Designing a minibinder against a cyanobacterial DUF2358 protein

The target is a DUF2358 domain-containing protein from Cyanophyceae: MGRGGIVNLIEALREDYARFPKDQSYDLYASDVFFQDPMNRFRGVDRYRAMIKFIDTAFLNVRMDLHTIEQIGDDIQMRWTLSWNAPLPWKPRMAISGRTELKVNSAGLIASHVDYWDCSRLNVVKQIFNSSQG

The starting minibinder, our first reference: PAYEKYAAEMLDYFLRPGKSDFGEDDEDKDVDWEELDKALEKFQRFLEKNGDPSEEEIRKELRKLIKVLEN

Predicted complex (target, then binder):
Amino acid sequence: MGRGGIVNLIEALREDYARFPKDQSYDLYASDVFFQDPMNRFRGVDRYRAMIKFIDTAFLNVRMDLHTIEQIGDDIQMRWTLSWNAPLPWKPRMAISGRTELKVNSAGLIASHVDYWDCSRLNVVKQIFNSSQG
Amino acid sequence: PAYEKYAAEMLDYFLRPGKSDFGEDDEDKDVDWEELDKALEKFQRFLEKNGDPSEEEIRKELRKLIKVLEN
Repeated sequence: MGRGGIVNLIEALREDYARFPKDQSYDLYASDVFFQDPMNRFRGVDRYRAMIKFIDTAFLNVRMDLHTIEQIGDDIQMRWTLSWNAPLPWKPRMAISGRTELKVNSAGLIASHVDYWDCSRLNVVKQIFNSSQG
Repeated sequence: PAYEKYAAEMLDYFLRPGKSDFGEDDEDKDVDWEELDKALEKFQRFLEKNGDPSEEEIRKELRKLIKVLEN
């Protein structure tokens, strides 16, 4: 797959991240995509879709800020900040900054999606004590 | 209340055993998972029994849960 195909994929990912978690483009992913983050490790785009649906349902006012996205060889690397309000009465504003490594297969589909967080799961959970931030 | 269900689900989502590229990492070995499961269950029961707990009451119970993770 040539660099033009990855450029189109990068443009599609920018659009997906701008509307995260709504209306994600699951056809960019191999049916058996590998996904990993600090809480998850699985294969299958249907499982990936189910995880996104859970976020859409349980997380309030979700926002994804995509800071960088670039091609490195046949791979794509992103840096981002995900934020949301936790479903507690004071609606603490939660945030995770991190990076994503995507591997693209010869068919031009995302075959591996691995997220790395800048902080631990415990430190994310501790943010529940934050004041409400509009 | 709706936040009761989703708050517990969000906490469970973040606090379940972590995964690494090569199995459990060393941070997971230091966590008493049986004690964490008990603390999560207590928090869930607290929310279910106290139909409209105050913010202060919820924060107090959450600190008990987080303390399990800190030792």

All structures and outcomes here are predicted rather than measured, and real binding may differ.

Problem: What does Y3F/R59F do, placing phenylalanines in the binder's first and fourth helices?

Solution: The variant underperforms in silico. In the reference, Tyr3 rests on target Pro87 and Pro89, and Arg59 on target Trp90. The variant cannot be placed reliably, and neither mutation can be blamed alone.

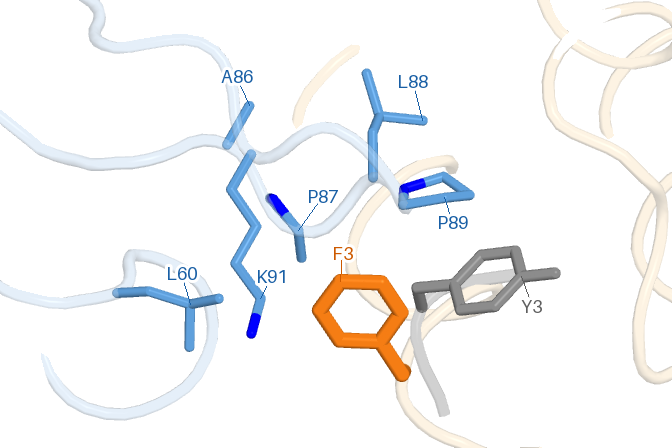
Y3F near target Pro87 and Pro89, with the old side chain gray, the new orange and target residues blue. The close-ups each come from a single predicted structure, whose polar contacts are dashed; a bond that most other predictions lack is treated as absent in the text.

Problem: How does L15K, in the first helix, fare?

Solution: Binding is less likely, by the model. Binder Leu15 touches target Val125, and with lysine no dependable complex emerges. A charge probably suits this hydrophobic contact poorly.

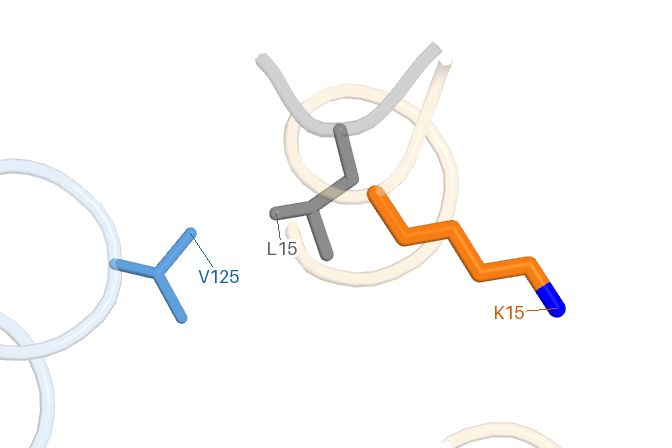
L15K beside target Val125.

Problem: What follows from M10S/Y13I, shrinking two first-helix side chains?

Solution: This pair underperforms in silico. Binder Met10 meets target Phe59 and Ala86, while binder Tyr13 covers target Met39, Phe54 and Phe59 and hydrogen-bonds to Asn40. The variant's position is uncertain, plausibly because smaller residues fill this patch less well.

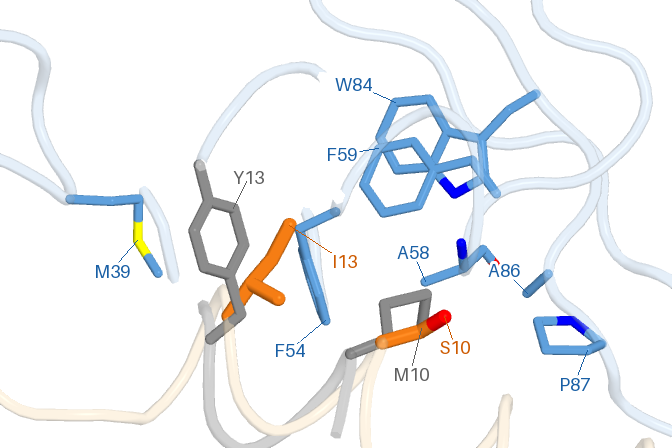
M10S/Y13I with target Met39, Phe54, Phe59 and Ala86.

Problem: What about Y3P, near the binder's amino terminus?

Solution: The prediction is about the same. Tyr3's contacts with target Pro87 and Pro89 dwindle to a graze of Pro87, so the ring seems dispensable. The reference stays.

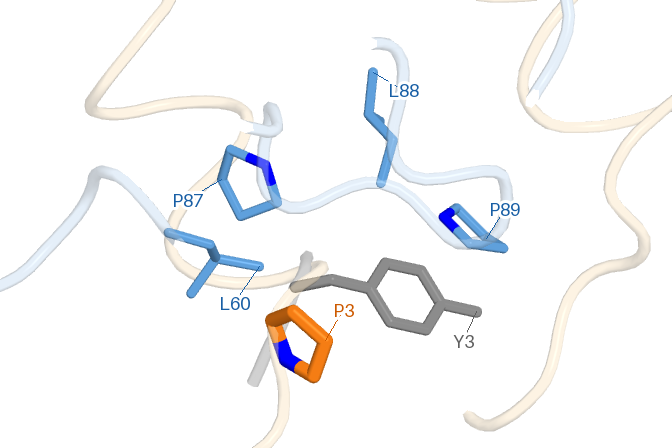
Y3P by target Pro87, Leu88 and Pro89.

Problem: How does the design respond to L15F/L62D?

Solution: By the model, it is less likely to bind. Binder Leu15 contacts target Val125, and Leu62, in the fourth helix, nestles among target Leu88, Trp90, Ile128 and Phe129. No trustworthy pose remains. Burying aspartate is a likely cost, though the bulkier phenylalanine may contribute.

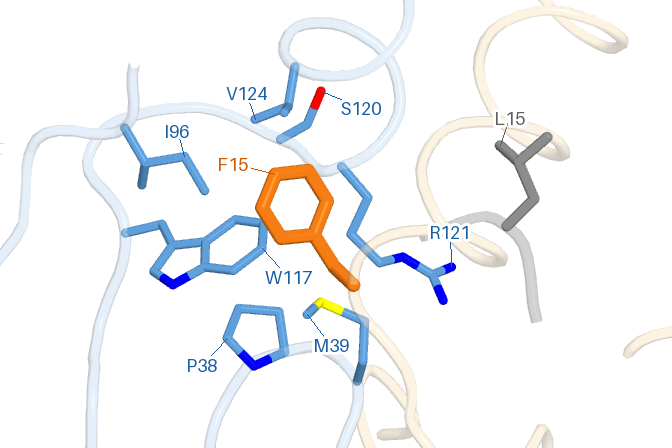
L15F, with the variant laid onto the earlier pose, near target Met39, Trp117 and Val124.

Problem: Does E70L, at the end of the fourth helix, change anything?

Solution: It ties in silico and is not kept. Binder Glu70 forms a salt bridge with target Lys126, whereas leucine only leans against it. The charge pair apparently adds little.

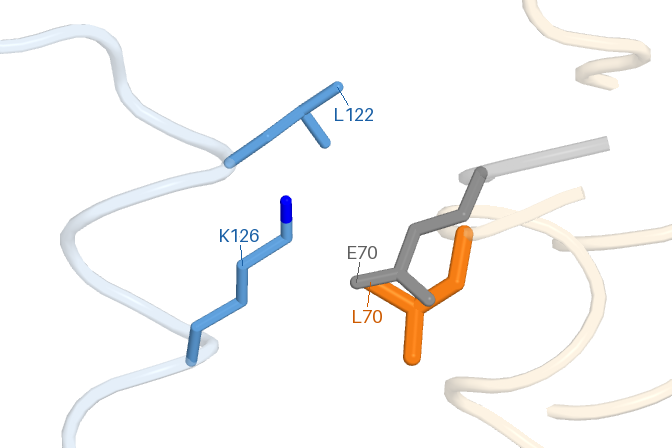
E70L beside target Leu122 and Lys126.

Problem: Where does F14L/L69Q land?

Solution: It is about as likely to bind, by the model, and the reference stays. Binder Phe14 reaches from the first helix to target Met39, Phe59, Trp84, Ile96, Trp117, Val124 and Val125; leucine retains only Val125, which binder Leu11 now also touches. Gln69 keeps Leu69's contact with target Leu122. The contacts do not explain why losing so much packing is tolerated.

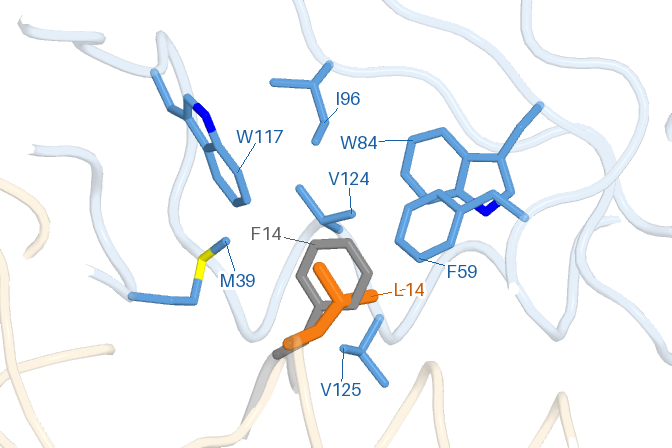
F14L among target Met39, Phe59, Trp84, Trp117 and Val125.

Problem: What comes of L69I, exchanging isomers in the fourth helix?

Solution: The variant far outperforms the reference in silico and replaces it. Ile69 touches target Leu122, as leucine does. Elsewhere, binder Tyr3 gains target Leu60, and binder Phe22 gains target Phe34. The branching may subtly reseat the binder, but these contacts hardly account for so large a gain.

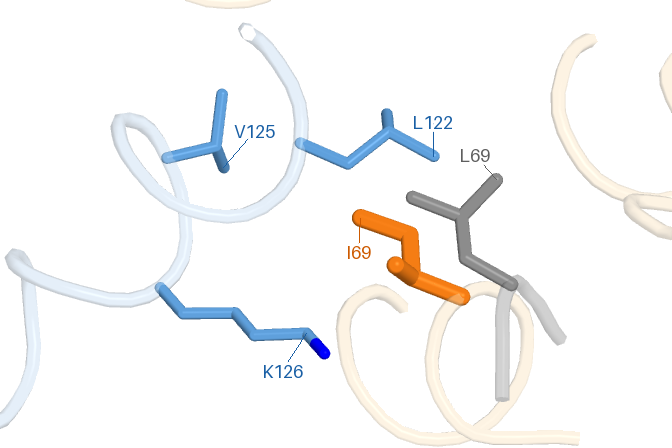
L69I with target Leu122, Val125 and Lys126.

Problem: And I58V, trimming one carbon in the same helix?

Solution: It underperforms in silico. Val58 keeps Ile58's target partners, Pro89 and Trp90, perhaps less snugly. Binder Phe22 also trades target Phe34 and Arg41 for Gln36 and Tyr116, so the cause is unclear.

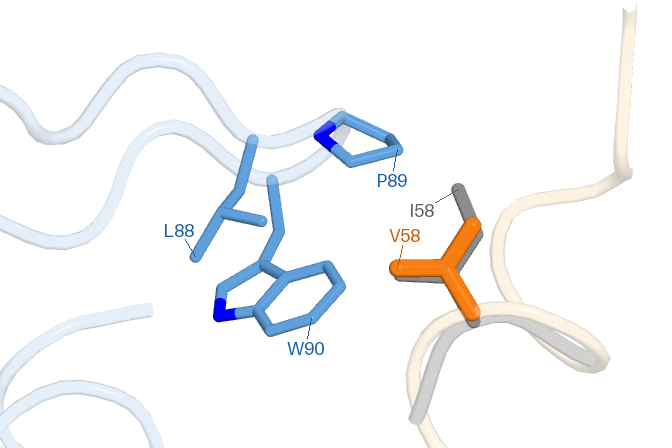
I58V against target Pro89 and Trp90.

Problem: What happens when D21Y/V31F puts aromatic rings in the binder's loops?

Solution: Binding becomes far less likely, by the model. Asp21 lies against target Arg41, whereas Tyr21 makes a backbone hydrogen bond to target Asn40. Phe31 loses Val31's faint contact with target Leu122. Binder Phe14 and Ser20 gain hydrogen bonds, while binder Phe22 leaves target Phe34 and Arg41. The loops may be rearranging unfavorably despite the new bonds.

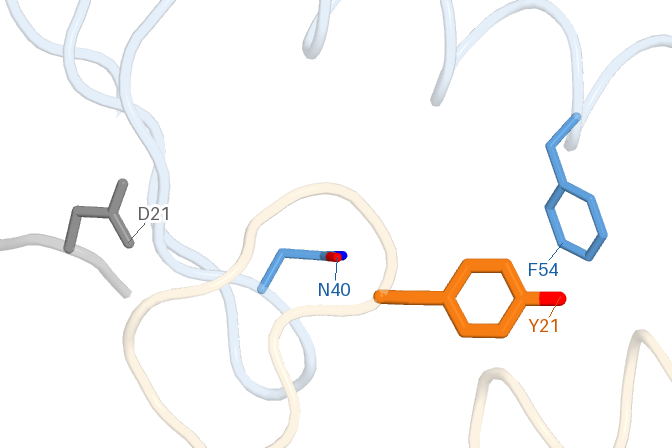
D21Y, with the old binder laid onto the new pose, near target Asn40 and Phe54.

Problem: How does V31Y/E55M compare?

Solution: It underperforms by a wide margin in silico. Binder Val31 only brushes target Leu122, and Glu55, in the fourth helix, rests on target Trp90. The variant finds no reliable placement. A ring at position 31 is again a suspect, though not tested alone.

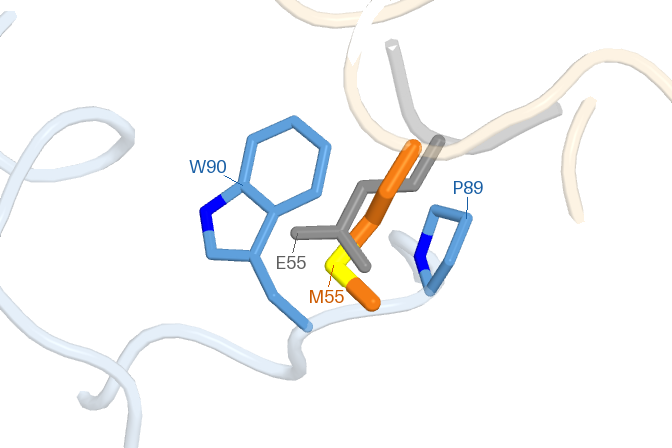
E55M beside target Pro89 and Trp90.

Problem: What does D28E do, lengthening an acid in the second helix?

Solution: The result is level in silico, so the reference stands. Glu28 settles against target Leu122, which Asp28 scarcely reaches. The binder also loses its contacts with target Leu60, Phe34 and Arg41 while gaining Gln36, Asp37 and Val114, with no net benefit.

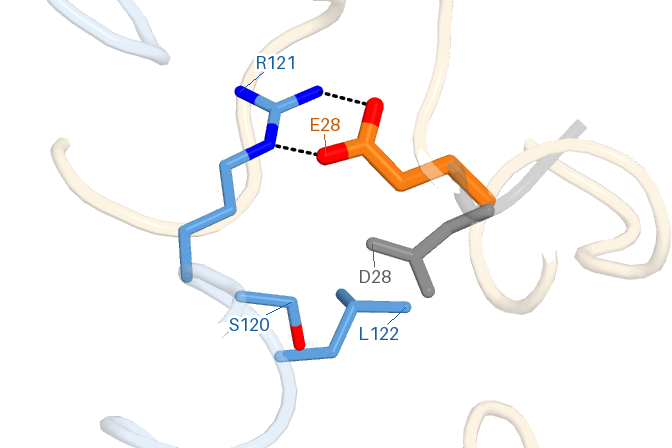
D28E near target Ser120, Arg121 and Leu122.

Problem: What should we expect of A7I/R59L?

Solution: This variant is much less likely to bind, by the model. Ala7, in the first helix, tucks against target Pro87 and Leu88, and binder Arg59 lies on target Trp90. With no credible pose to inspect, crowding by isoleucine and the loss of arginine both remain possible causes.

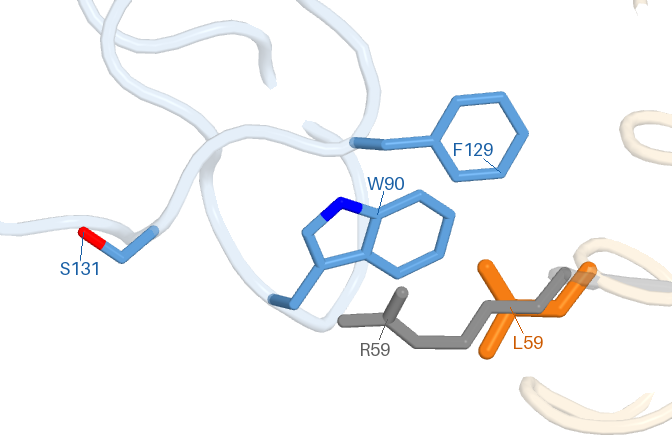
R59L with target Trp90 and Phe129.

Problem: How does M10T fare in the first helix?

Solution: It underperforms in silico. In this reference, Met10 reaches target Phe59, Trp84, Ala86 and Pro87. Threonine keeps only Phe59 and Pro87, although binder Tyr3 gains target Leu88. The pocket seems to need methionine's long, nonpolar reach.

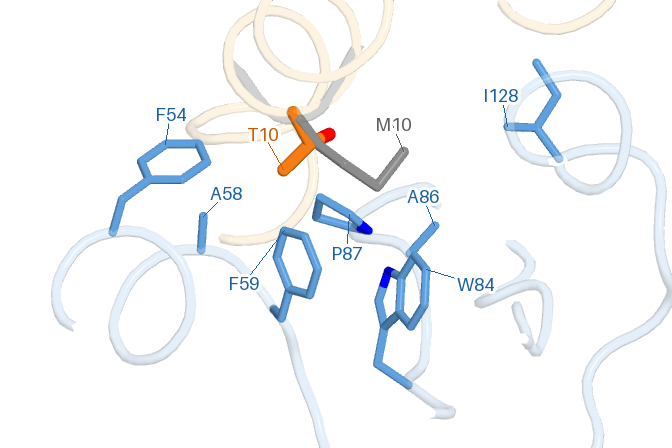
M10T among target Phe59, Trp84, Ala86 and Pro87.

Problem: What if A7W/W33D adds one tryptophan and removes another?

Solution: The variant heavily underperforms in silico. Its placement is unresolved. Tryptophan may not fit where binder Ala7 meets target Pro87 and Leu88, while aspartate removes the third-helix ring that rests on target Arg121. Either could matter.

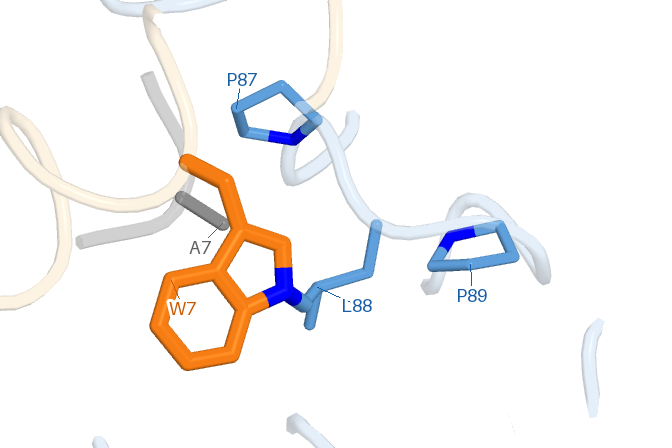
A7W beside target Pro87, Leu88 and Pro89.

Problem: What results from R59F/I66N, both in the fourth helix?

Solution: The model makes binding less likely. Phe59 of the binder keeps arginine's contact with target Trp90 and adds target Phe129. Binder Ile66 touches target Lys126 and Phe129, but asparagine keeps only the latter, and binder Phe22 shifts partners. Polarity at position 66 may be the cost, though the mutations are not separated.

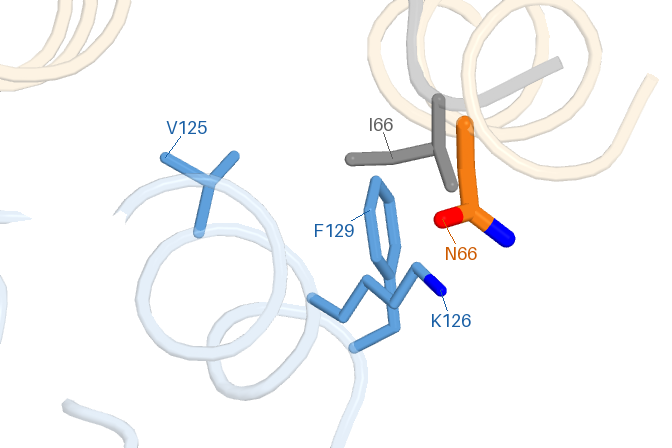
I66N near target Val125, Lys126 and Phe129.

Problem: How does G23Q/D28E, pairing a loop mutation with the longer acid, turn out?

Solution: It outperforms the reference in silico and is carried forward. Gly23 has no lasting target contact, but Gln23 lies against target Tyr116 and hydrogen-bonds to the backbone of target Trp117. Where Asp28 grazes target Leu122, Glu28 packs against it and forms a salt bridge with target Arg121. Since D28E alone is neutral, glutamine probably supplies the gain, by itself or together with Glu28.

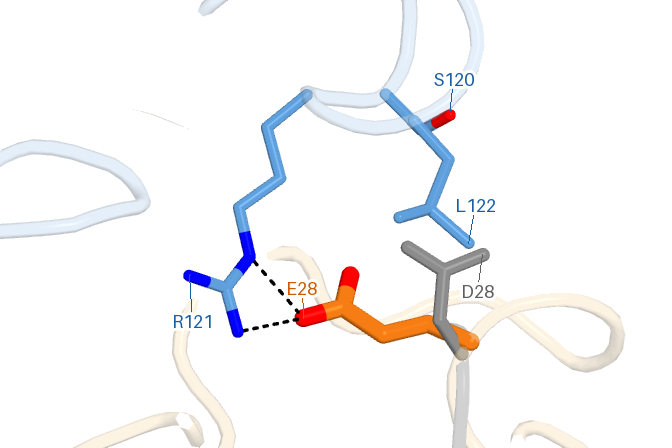
D28E with target Ser120, Arg121 and Leu122.

Problem: What is the effect of F22Y/A39R?

Solution: Binding is about equally likely, by the model, and neither mutation is kept. In the loop, Tyr22 retains Phe22's contacts with target Gln36, Asp37, Pro38 and Tyr116, loses Val114 and hydrogen-bonds to the backbone of Asp115. Third-helix position 39 holds no stable contact either way. Elsewhere, packing lost at target Arg121 and Leu122 may offset gains by binder Ile69.

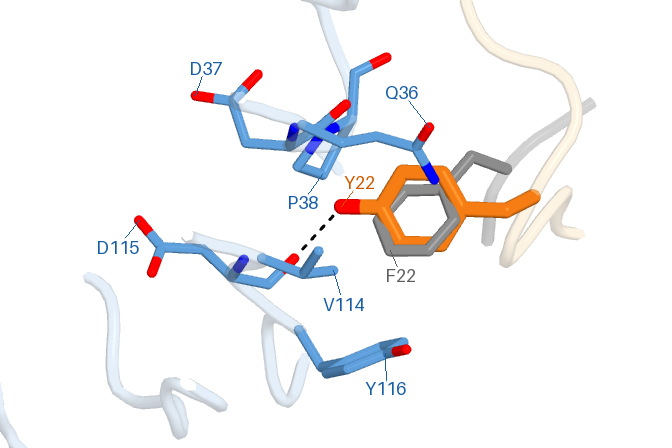
F22Y against target Gln36, Pro38, Asp115 and Tyr116.

Problem: What does A7V do in the first helix?

Solution: Valine underperforms alanine in silico. Both touch target Pro87 and Leu88, so the added bulk finds no new partner. A tight space would fit this result and those of the isoleucine and tryptophan variants.

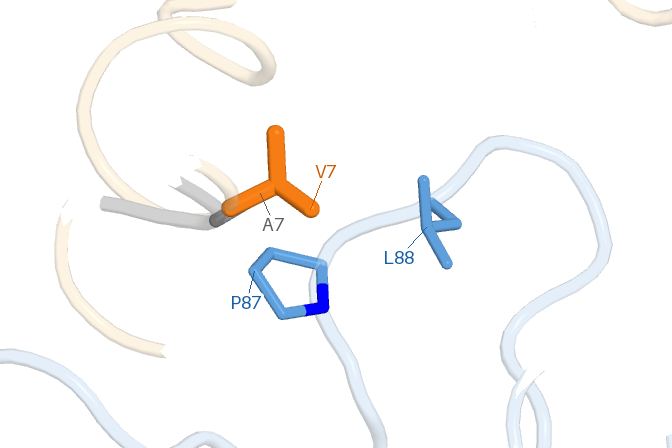
A7V beside target Pro87 and Leu88.

The best design carries G23Q/D28E/L69I and far outperforms the start in silico, with a confidently predicted interface: PAYEKYAAEMLDYFLRPGKSDFQEDDEEKDVDWEELDKALEKFQRFLEKNGDPSEEEIRKELRKLIKVIEN

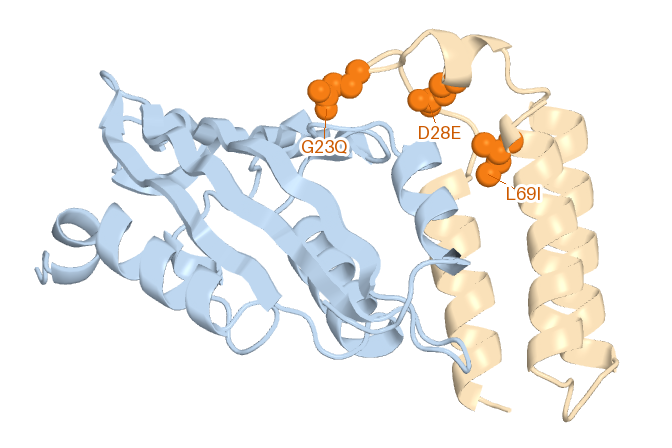
The final complex, with the target pale blue, the binder pale orange and the G23Q/D28E/L69I side chains as orange spheres.

The predictions favor a binder whose first and fourth helices cover the target's hydrophobic surface. On the first, they prefer small Ala7 against target Pro87 and Leu88, long Met10 and probably aromatic Tyr13 around target Phe54 and Phe59, and nonpolar Leu15 at target Val125. On the fourth, they favor Ile58 at target Trp90, Ile69 at target Leu122, and probably hydrophobic Leu62 and Ile66 at target Phe129. Between these helices, they support a ring at position 22 and Gln23 along the target strand bearing Tyr116, with Glu28 reaching target Arg121.

Binder positions 3, 14 and 70 tolerate some change. The predictions discourage bulk at position 7, shorter side chains at 10 and 58, and lysine at 15. On the weaker evidence of paired mutations, they also argue against rings at 31 and polar residues at 62 or 66.